Student: The target is a helix-turn-helix protein from Vibrio: MTKKELHIYLMKEIMNTFSLIPKKAKQKEIAKILGISQPRVSELSRPEEFHYKFSIDKLLSLMEILNLQTSMKVLKGNSRKEVRKQIEELRGE
The starting nanobody, numbered sequentially, is: QVQLQESGGGLVQAGGSLRLSCAASGRTSNVKAMGWFRQAPGKEREFVAAILLAVGFANYADSVKGRFTISRDNAKNTVYLQMNSLKPEDTAVYYCAADSLGPLGRTYSYWGQGTQVTVSS

Predicted structure:
């Protein structure tokens, strides 16, 4: 997962929470709930265009307001090059 | 996995009030929204009210706005529907529903068995 993909994912999770209420919340209402301006909500709703405008720290703070829990697993694994190198060593190449 | 149990339905005269309760049990930590839907005989199930549990934001169908109030008690994993100024048109089976955060996304995946509300003229 790239840095851009993580920003987009978190922005989508924040905005999708408001889709749980039939009869969509207006952006003005979302702004009040999240404690940000209405233009910021508009940017948040367009993550492909505006992902660079939101820090991970800011996105996590918005997620906390909505009680969205995160878990992160750092996989101690090999790059594709490292995996390939290990395969070559096993073959005696 | 979430189980929902409704209570509080019954027979009431027009202009009266009822309070429905819905208690959630099981893996409730993943539930982010709960709501009420209703189905009258011969009609499709319709949205009544829903609430975001973390922040208390709620919305209502136009037909009940101003008369019905949804609220939550997060300590009890329970939501309530206070129904005032009841009309015969409110007669229906009322279903509690809760969202899911599982692989299926954020849809209302859990439903109670329903409670009958009958409003006599």

Tutor: All structures and binding effects here are computed predictions, not laboratory measurements.

Student: What happens with L to S at position 52 and D to S at position 99 of the binder?

Tutor: L52, in CDR2, rests against target T17, F18, L20 and I21; D99, in CDR3, meets target L20. The pair is predicted to be very damaging. No reliable pose emerges, perhaps because serine is too small and polar to cover that largely hydrophobic patch.

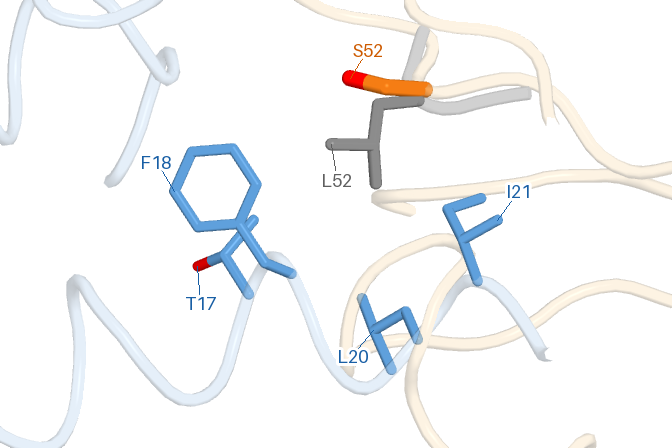
Position 52 as S, overlaid near target T17, F18, L20 and I21, with the old side chain gray, the new orange and the target blue. Here and below, any dashes link polar atoms that lie close in one sampled model; a bond that most other predictions lack is treated as absent in the text.

Student: Back on the starting design, what about K to E at position 32 and R to N at position 106?

Tutor: K32, in CDR1, hydrogen-bonds to target N67's backbone, while R106 grazes target L20. The modelled interaction gets much weaker, and the binder's placement becomes uncertain. Glutamate cannot donate lysine's hydrogen bond, which may contribute.

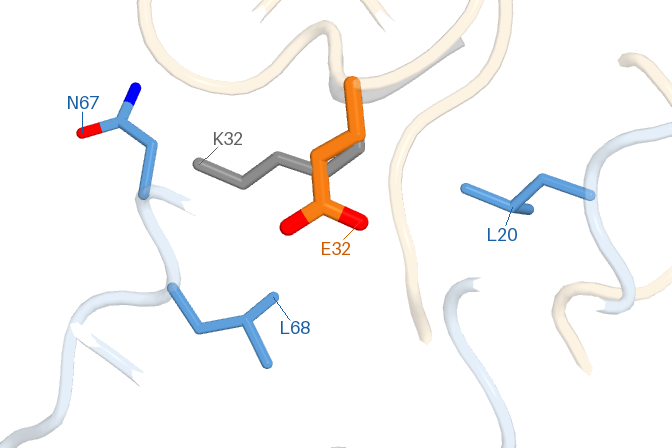
K to E at position 32, near target L20, N67 and L68.

Student: And A to L at position 33 with Y to W at position 108?

Tutor: A33 touches target L20. Y108 hydrogen-bonds to that residue's backbone and leans on target P22. This design is predicted to impair binding. It has no dependable pose; added bulk or the missing tyrosine hydroxyl could be responsible.

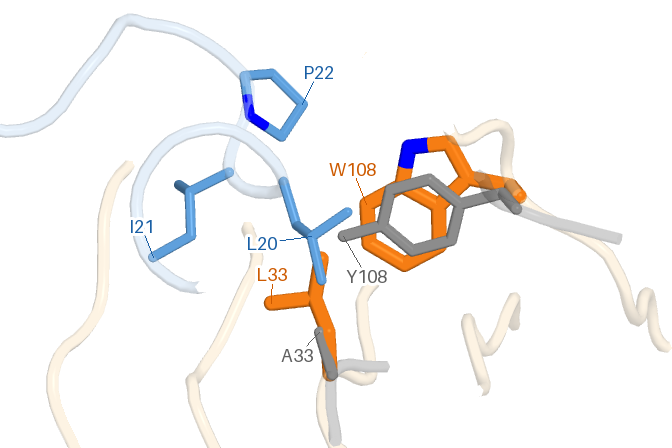
Positions 33 as L and 108 as W, near target L20, I21 and P22.

Student: How about A to M at position 50 and R to N at position 106?

Tutor: A50 sits against target I21, and R106 brushes target L20. The design is far less likely to bind, by the model, which cannot place it confidently. Methionine may crowd I21, though both designs with binder N106 fare poorly.

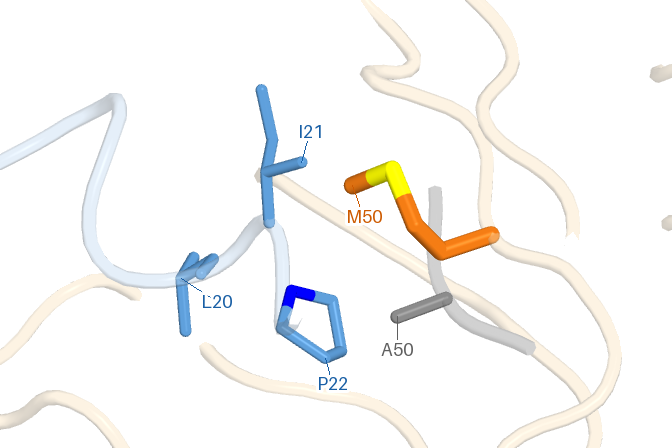
A to M at position 50, near target L20, I21 and P22.

Student: What of A to L at position 50 and L to H at position 52?

Tutor: Both original residues touch target I21, and L52 also covers target T17, F18 and L20. These substitutions are predicted to be very harmful. No convincing complex forms, possibly because extra bulk and a polar ring spoil a close hydrophobic fit.

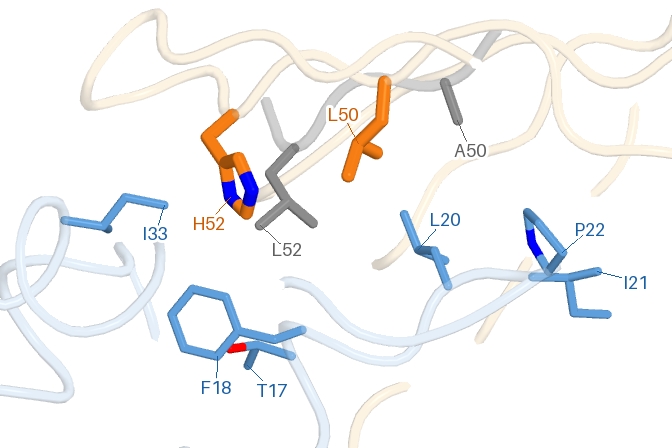
Positions 50 as L and 52 as H, near target T17, F18, L20 and I21.

Student: Suppose we take A to V at position 33 and L to F at position 52?

Tutor: A33 and L52 both contact target L20, with L52 reaching its neighbours too. The modelled interaction weakens greatly, leaving no trustworthy pose. Both replacements are hydrophobic but larger, suggesting that space is limited.

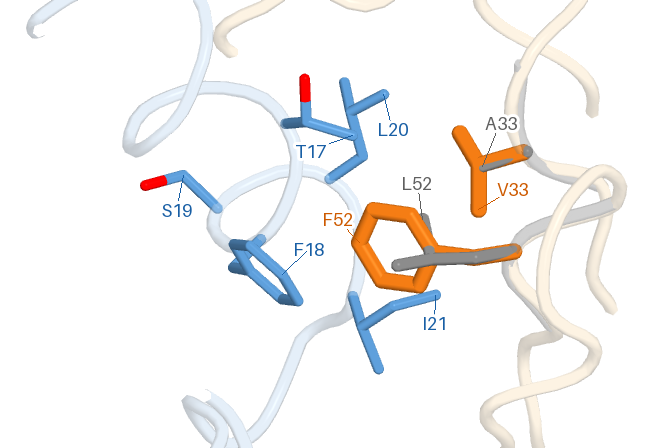
Positions 33 as V and 52 as F, overlaid near target F18, L20 and I21.

Student: What about L to K at position 52 and F to Y at position 57?

Tutor: L52 covers the patch around target F18; F57, also in CDR2, lies on target I21, A25, E29 and I33. The combination is predicted to impair binding severely. The pose is unresolved, and burying a charge or a hydroxyl could be the cost.

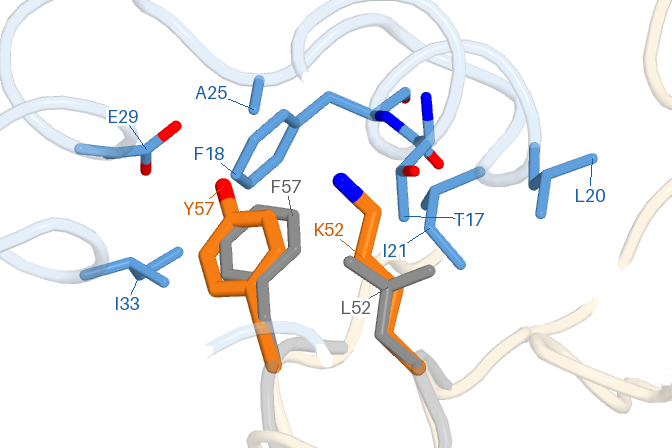
Positions 52 as K and 57 as Y, overlaid near target F18, I21 and I33.

Student: And V to N at position 55 with Y to R at position 108?

Tutor: V55 nestles against target I33, I65 and L66, while Y108 meets target L20 and P22. Binding becomes much less likely, by the model. No firm pose appears; polar replacements probably suit these greasy surfaces poorly.

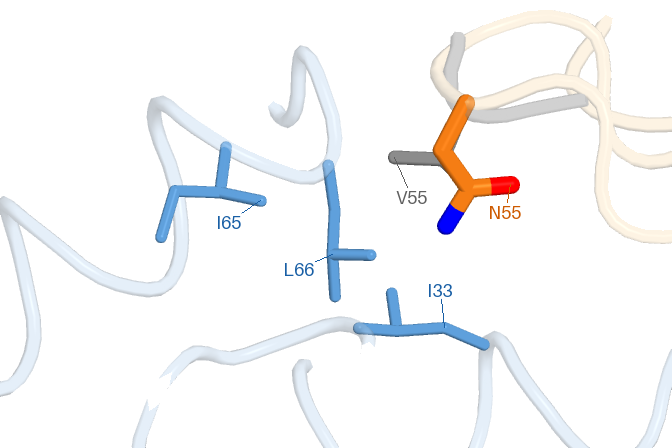
V to N at position 55, overlaid near target I33, I65 and L66.

Student: How do L to G at position 101 and G to L at position 105 fare?

Tutor: Neither original CDR3 residue touches the target consistently. The pair is predicted to be advantageous and becomes the running best. Neither replacement makes steady contact, but binder K32 trades its hydrogen bond to target N67 for packing against target L20 and L68. The contacts don't explain the gain; moving a flexible glycine might reshape the loop.

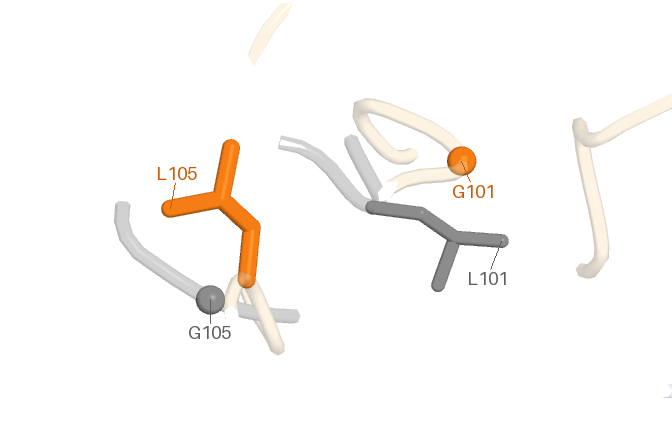
L to G at position 101 and G to L at position 105, with no target residue close enough to draw.

Student: Building on that, what about L to F at position 52 and V to T at position 55?

Tutor: L52 now touches target T17, F18 and I21, and V55 target I33 and I65. This design is predicted to be highly damaging. It lacks a credible pose, perhaps because the ring is too large or threonine's hydroxyl faces hydrophobic residues.

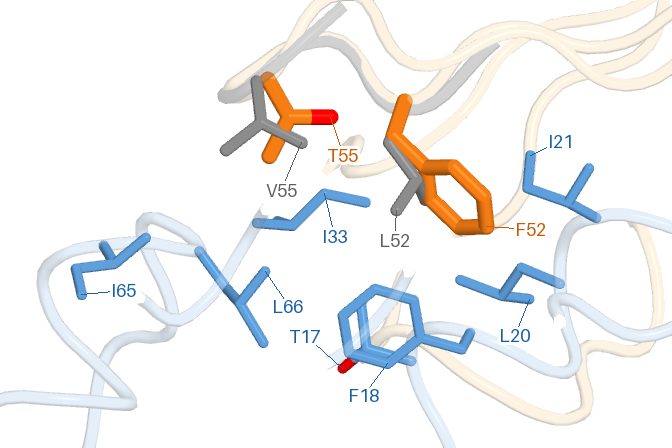
Positions 52 as F and 55 as T, overlaid near target F18, I21, I33 and I65.

Student: And V to M at position 55 with P to W at position 103?

Tutor: V55 contacts target I33 and I65; P103 has no steady partner. The modelled interaction gets far weaker, with no settled placement. Methionine may fit less well than compact valine, or losing proline may loosen CDR3.

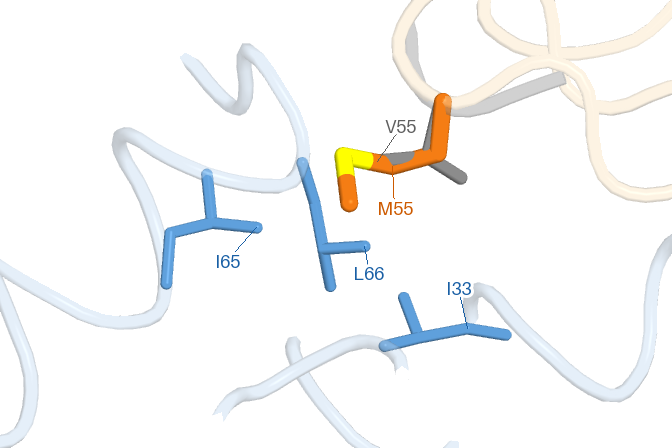
V to M at position 55, overlaid near target I33, I65 and L66.

Student: What about K to L at position 32 and D to K at position 99?

Tutor: K32 lies against target L20 and L68, and D99 against L20. The substitutions are predicted to improve binding, making this the running best. Both replacements keep those partners. Binder L104 gains a backbone hydrogen bond to target Y9, while binder L105 packs against target K12 and bonds through its backbone to target E13. Binder A33's packing and Y108's hydrogen bond with target L20 are lost. Leucine plausibly suits its hydrophobic neighbours, and CDR3 may settle differently, but neither substitution can be credited alone.

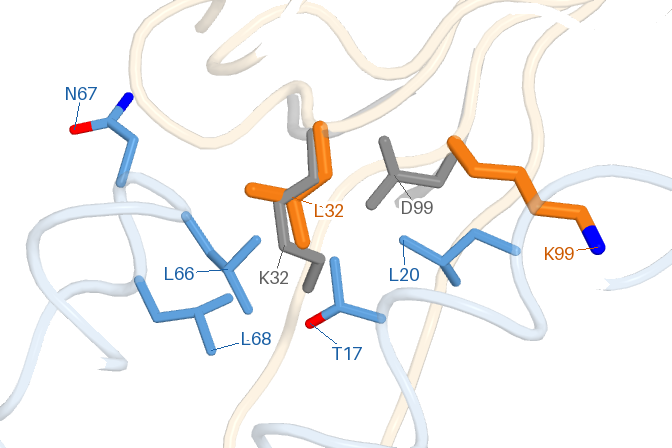
Positions 32 as L and 99 as K, near target L20, N67 and L68.

Student: From there, K to G at position 99 and P to A at position 103?

Tutor: K99 touches target L20, and P103 skims target Y9 and L90. This is predicted to be very harmful. The pose becomes unreliable, possibly because both substitutions make CDR3 floppier.

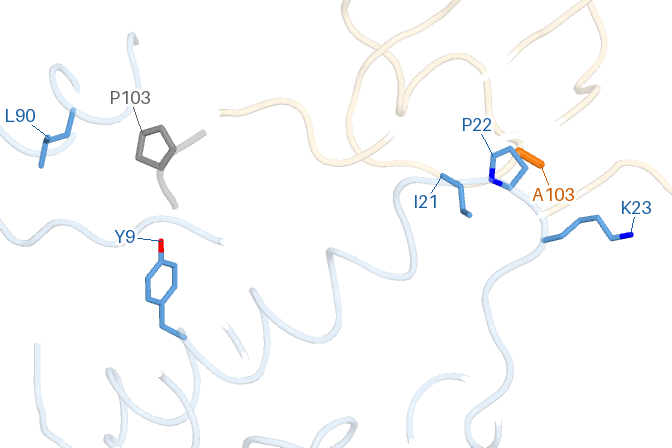
P to A at position 103, overlaid near target Y9 and L90.

Student: What of L to F at position 52 and F to L at position 57?

Tutor: L52 meets target F18 and I21; F57 spans target I21, A25, E29 and I33. The swap is much less likely to bind, by the model. No clear pose results, suggesting that shape matters as well as hydrophobicity.

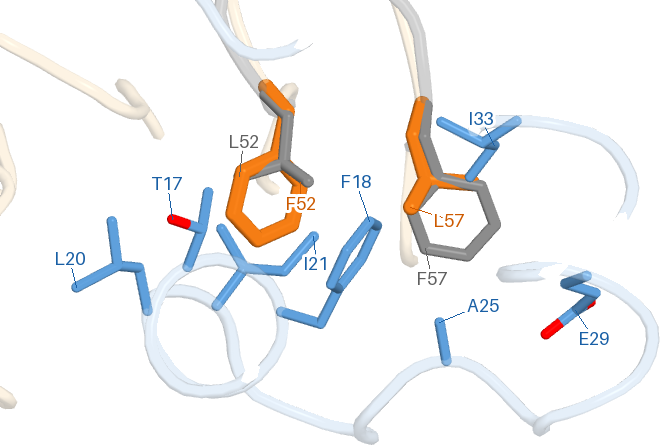
Positions 52 as F and 57 as L, overlaid near target F18, I21 and I33.

Student: And L to I at position 32 with L to I at position 105?

Tutor: L32 touches target L20 and L68; L105 lies along target Y9, K12 and E13. The modelled interaction weakens sharply. Binder I32 keeps its partners, but I105 holds none steadily, so branching near the backbone may disturb CDR3.

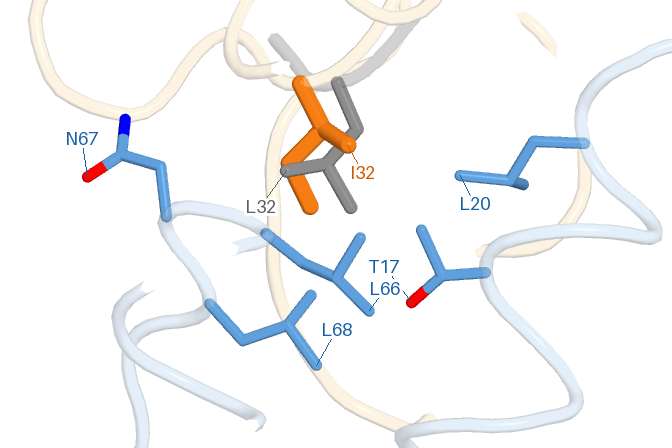
L to I at position 32, near target L20 and L68.

Student: How about F to D at position 57 and L to F at position 105?

Tutor: F57 covers target I21, A25, E29 and I33, and L105 the helix around target E13. The pair is predicted to impair binding greatly, with no dependable pose. Aspartate gives up the ring's surface and may repel target E29.

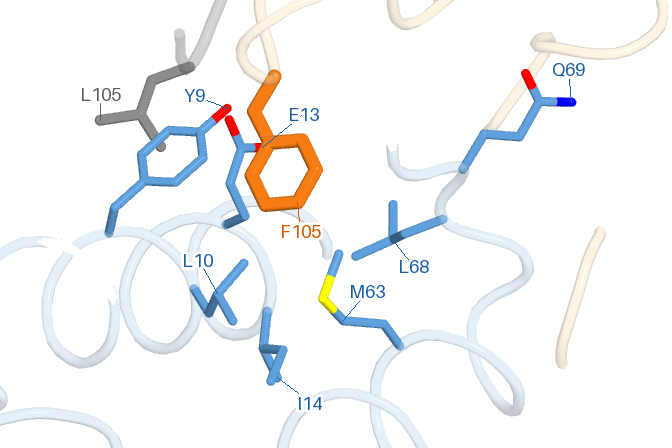
L to F at position 105, overlaid near target Y9 and E13.

Student: What about F to V at position 57 and R to A at position 106?

Tutor: F57 has those same partners, and R106 now hydrogen-bonds to target R91's backbone. The design is predicted to be strongly damaging. Binder V57 keeps only target I33, and A106 makes no lasting contact; both are probably too short.

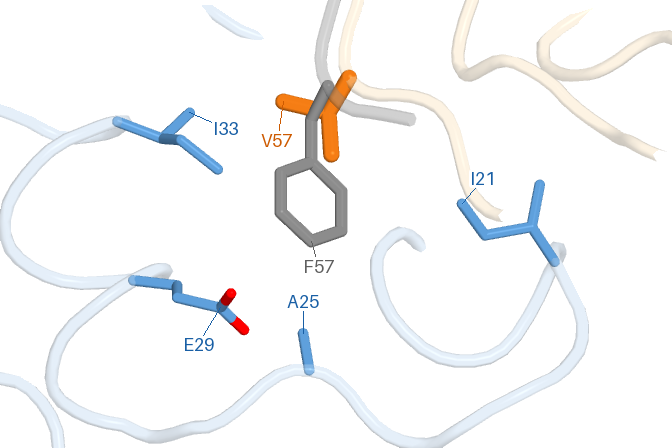
F to V at position 57, near target I21, A25, E29 and I33.

Student: And L to M at position 52 with L to F at position 104?

Tutor: L52 contacts target F18 and I21. L104 packs against target Y9 and R91, besides its backbone bond to Y9. The modelled interaction gets much weaker. Binder M52 retains only F18, F104 has no steady partner, and L105 loses target K12. Leucine's shape seems to fit these sites better.

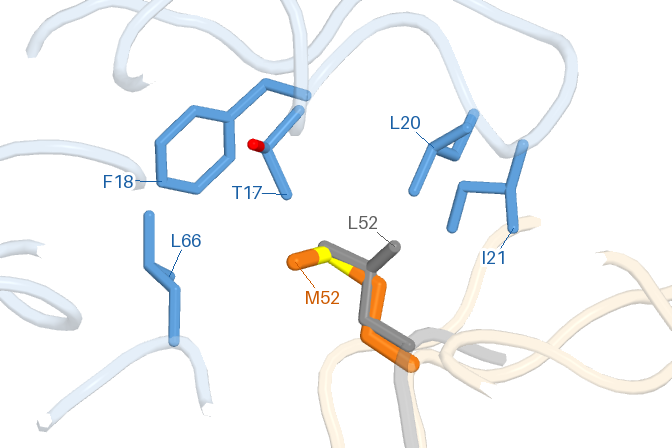
L to M at position 52, near target F18 and I21.

Student: What about A to G at position 33 and L to G at position 104?

Tutor: A33 grazes target L20 and I21, while L104 holds target Y9 and R91. This design is far less likely to bind, by the model. Its placement is uncertain, perhaps because glycines remove packing and add flexibility.

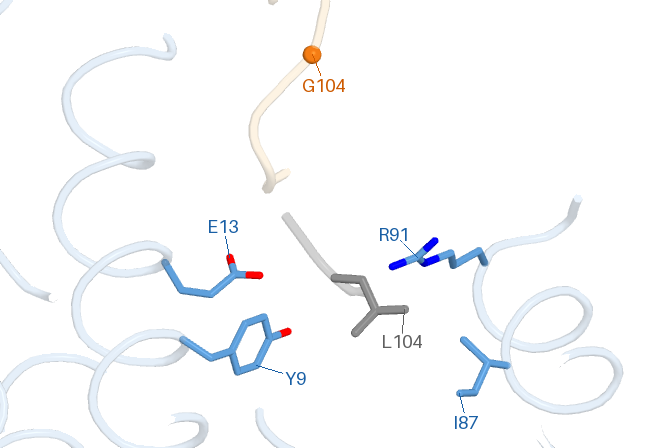
L to G at position 104, overlaid near target Y9 and R91.

Student: Which design is best overall, and what does this target want?

Tutor: The best carries L32, K99, G101 and L105: QVQLQESGGGLVQAGGSLRLSCAASGRTSNVLAMGWFRQAPGKEREFVAAILLAVGFANYADSVKGRFTISRDNAKNTVYLQMNSLKPEDTAVYYCAAKSGGPLLRTYSYWGQGTQVTVSS

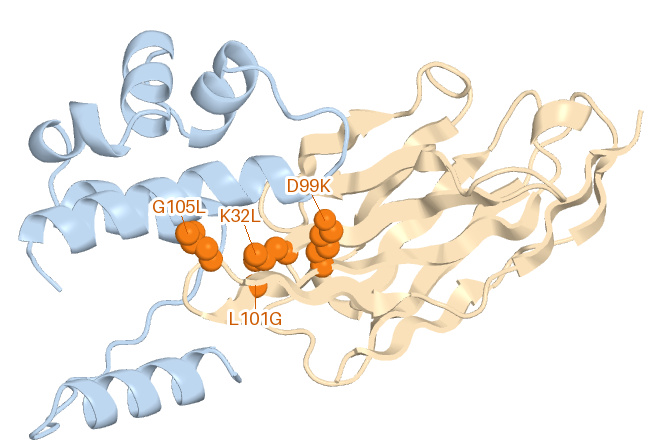
The final complex, with the target pale blue, the binder pale orange and side chains that differ from the start as orange spheres.

It is predicted to bind far better than the start, though its interface is only moderately confident. Substitutions came in pairs, so individual preferences are inferences.

The predictions favor closely fitted hydrophobic side chains: binder L52 on target F18 and I21, V55 on target I33 and I65, F57 across target I21 to I33, and L32 on target L20 and L68. Binder positions 33 and 50 seem best kept as alanine.

In CDR3, they favor K99 against target L20, leucines at 104 and 105 along the target's Y9 helix, and R106 reaching target R91's backbone. Binder N59, Y60 and D62 hold target K23 through hydrogen bonds and a salt bridge, although these positions are never varied.

They argue against polar or charged residues at binder positions 52, 55 and 57, extra bulk at 33, 50 and 52, and trimming the CDR3 side chains that touch the target.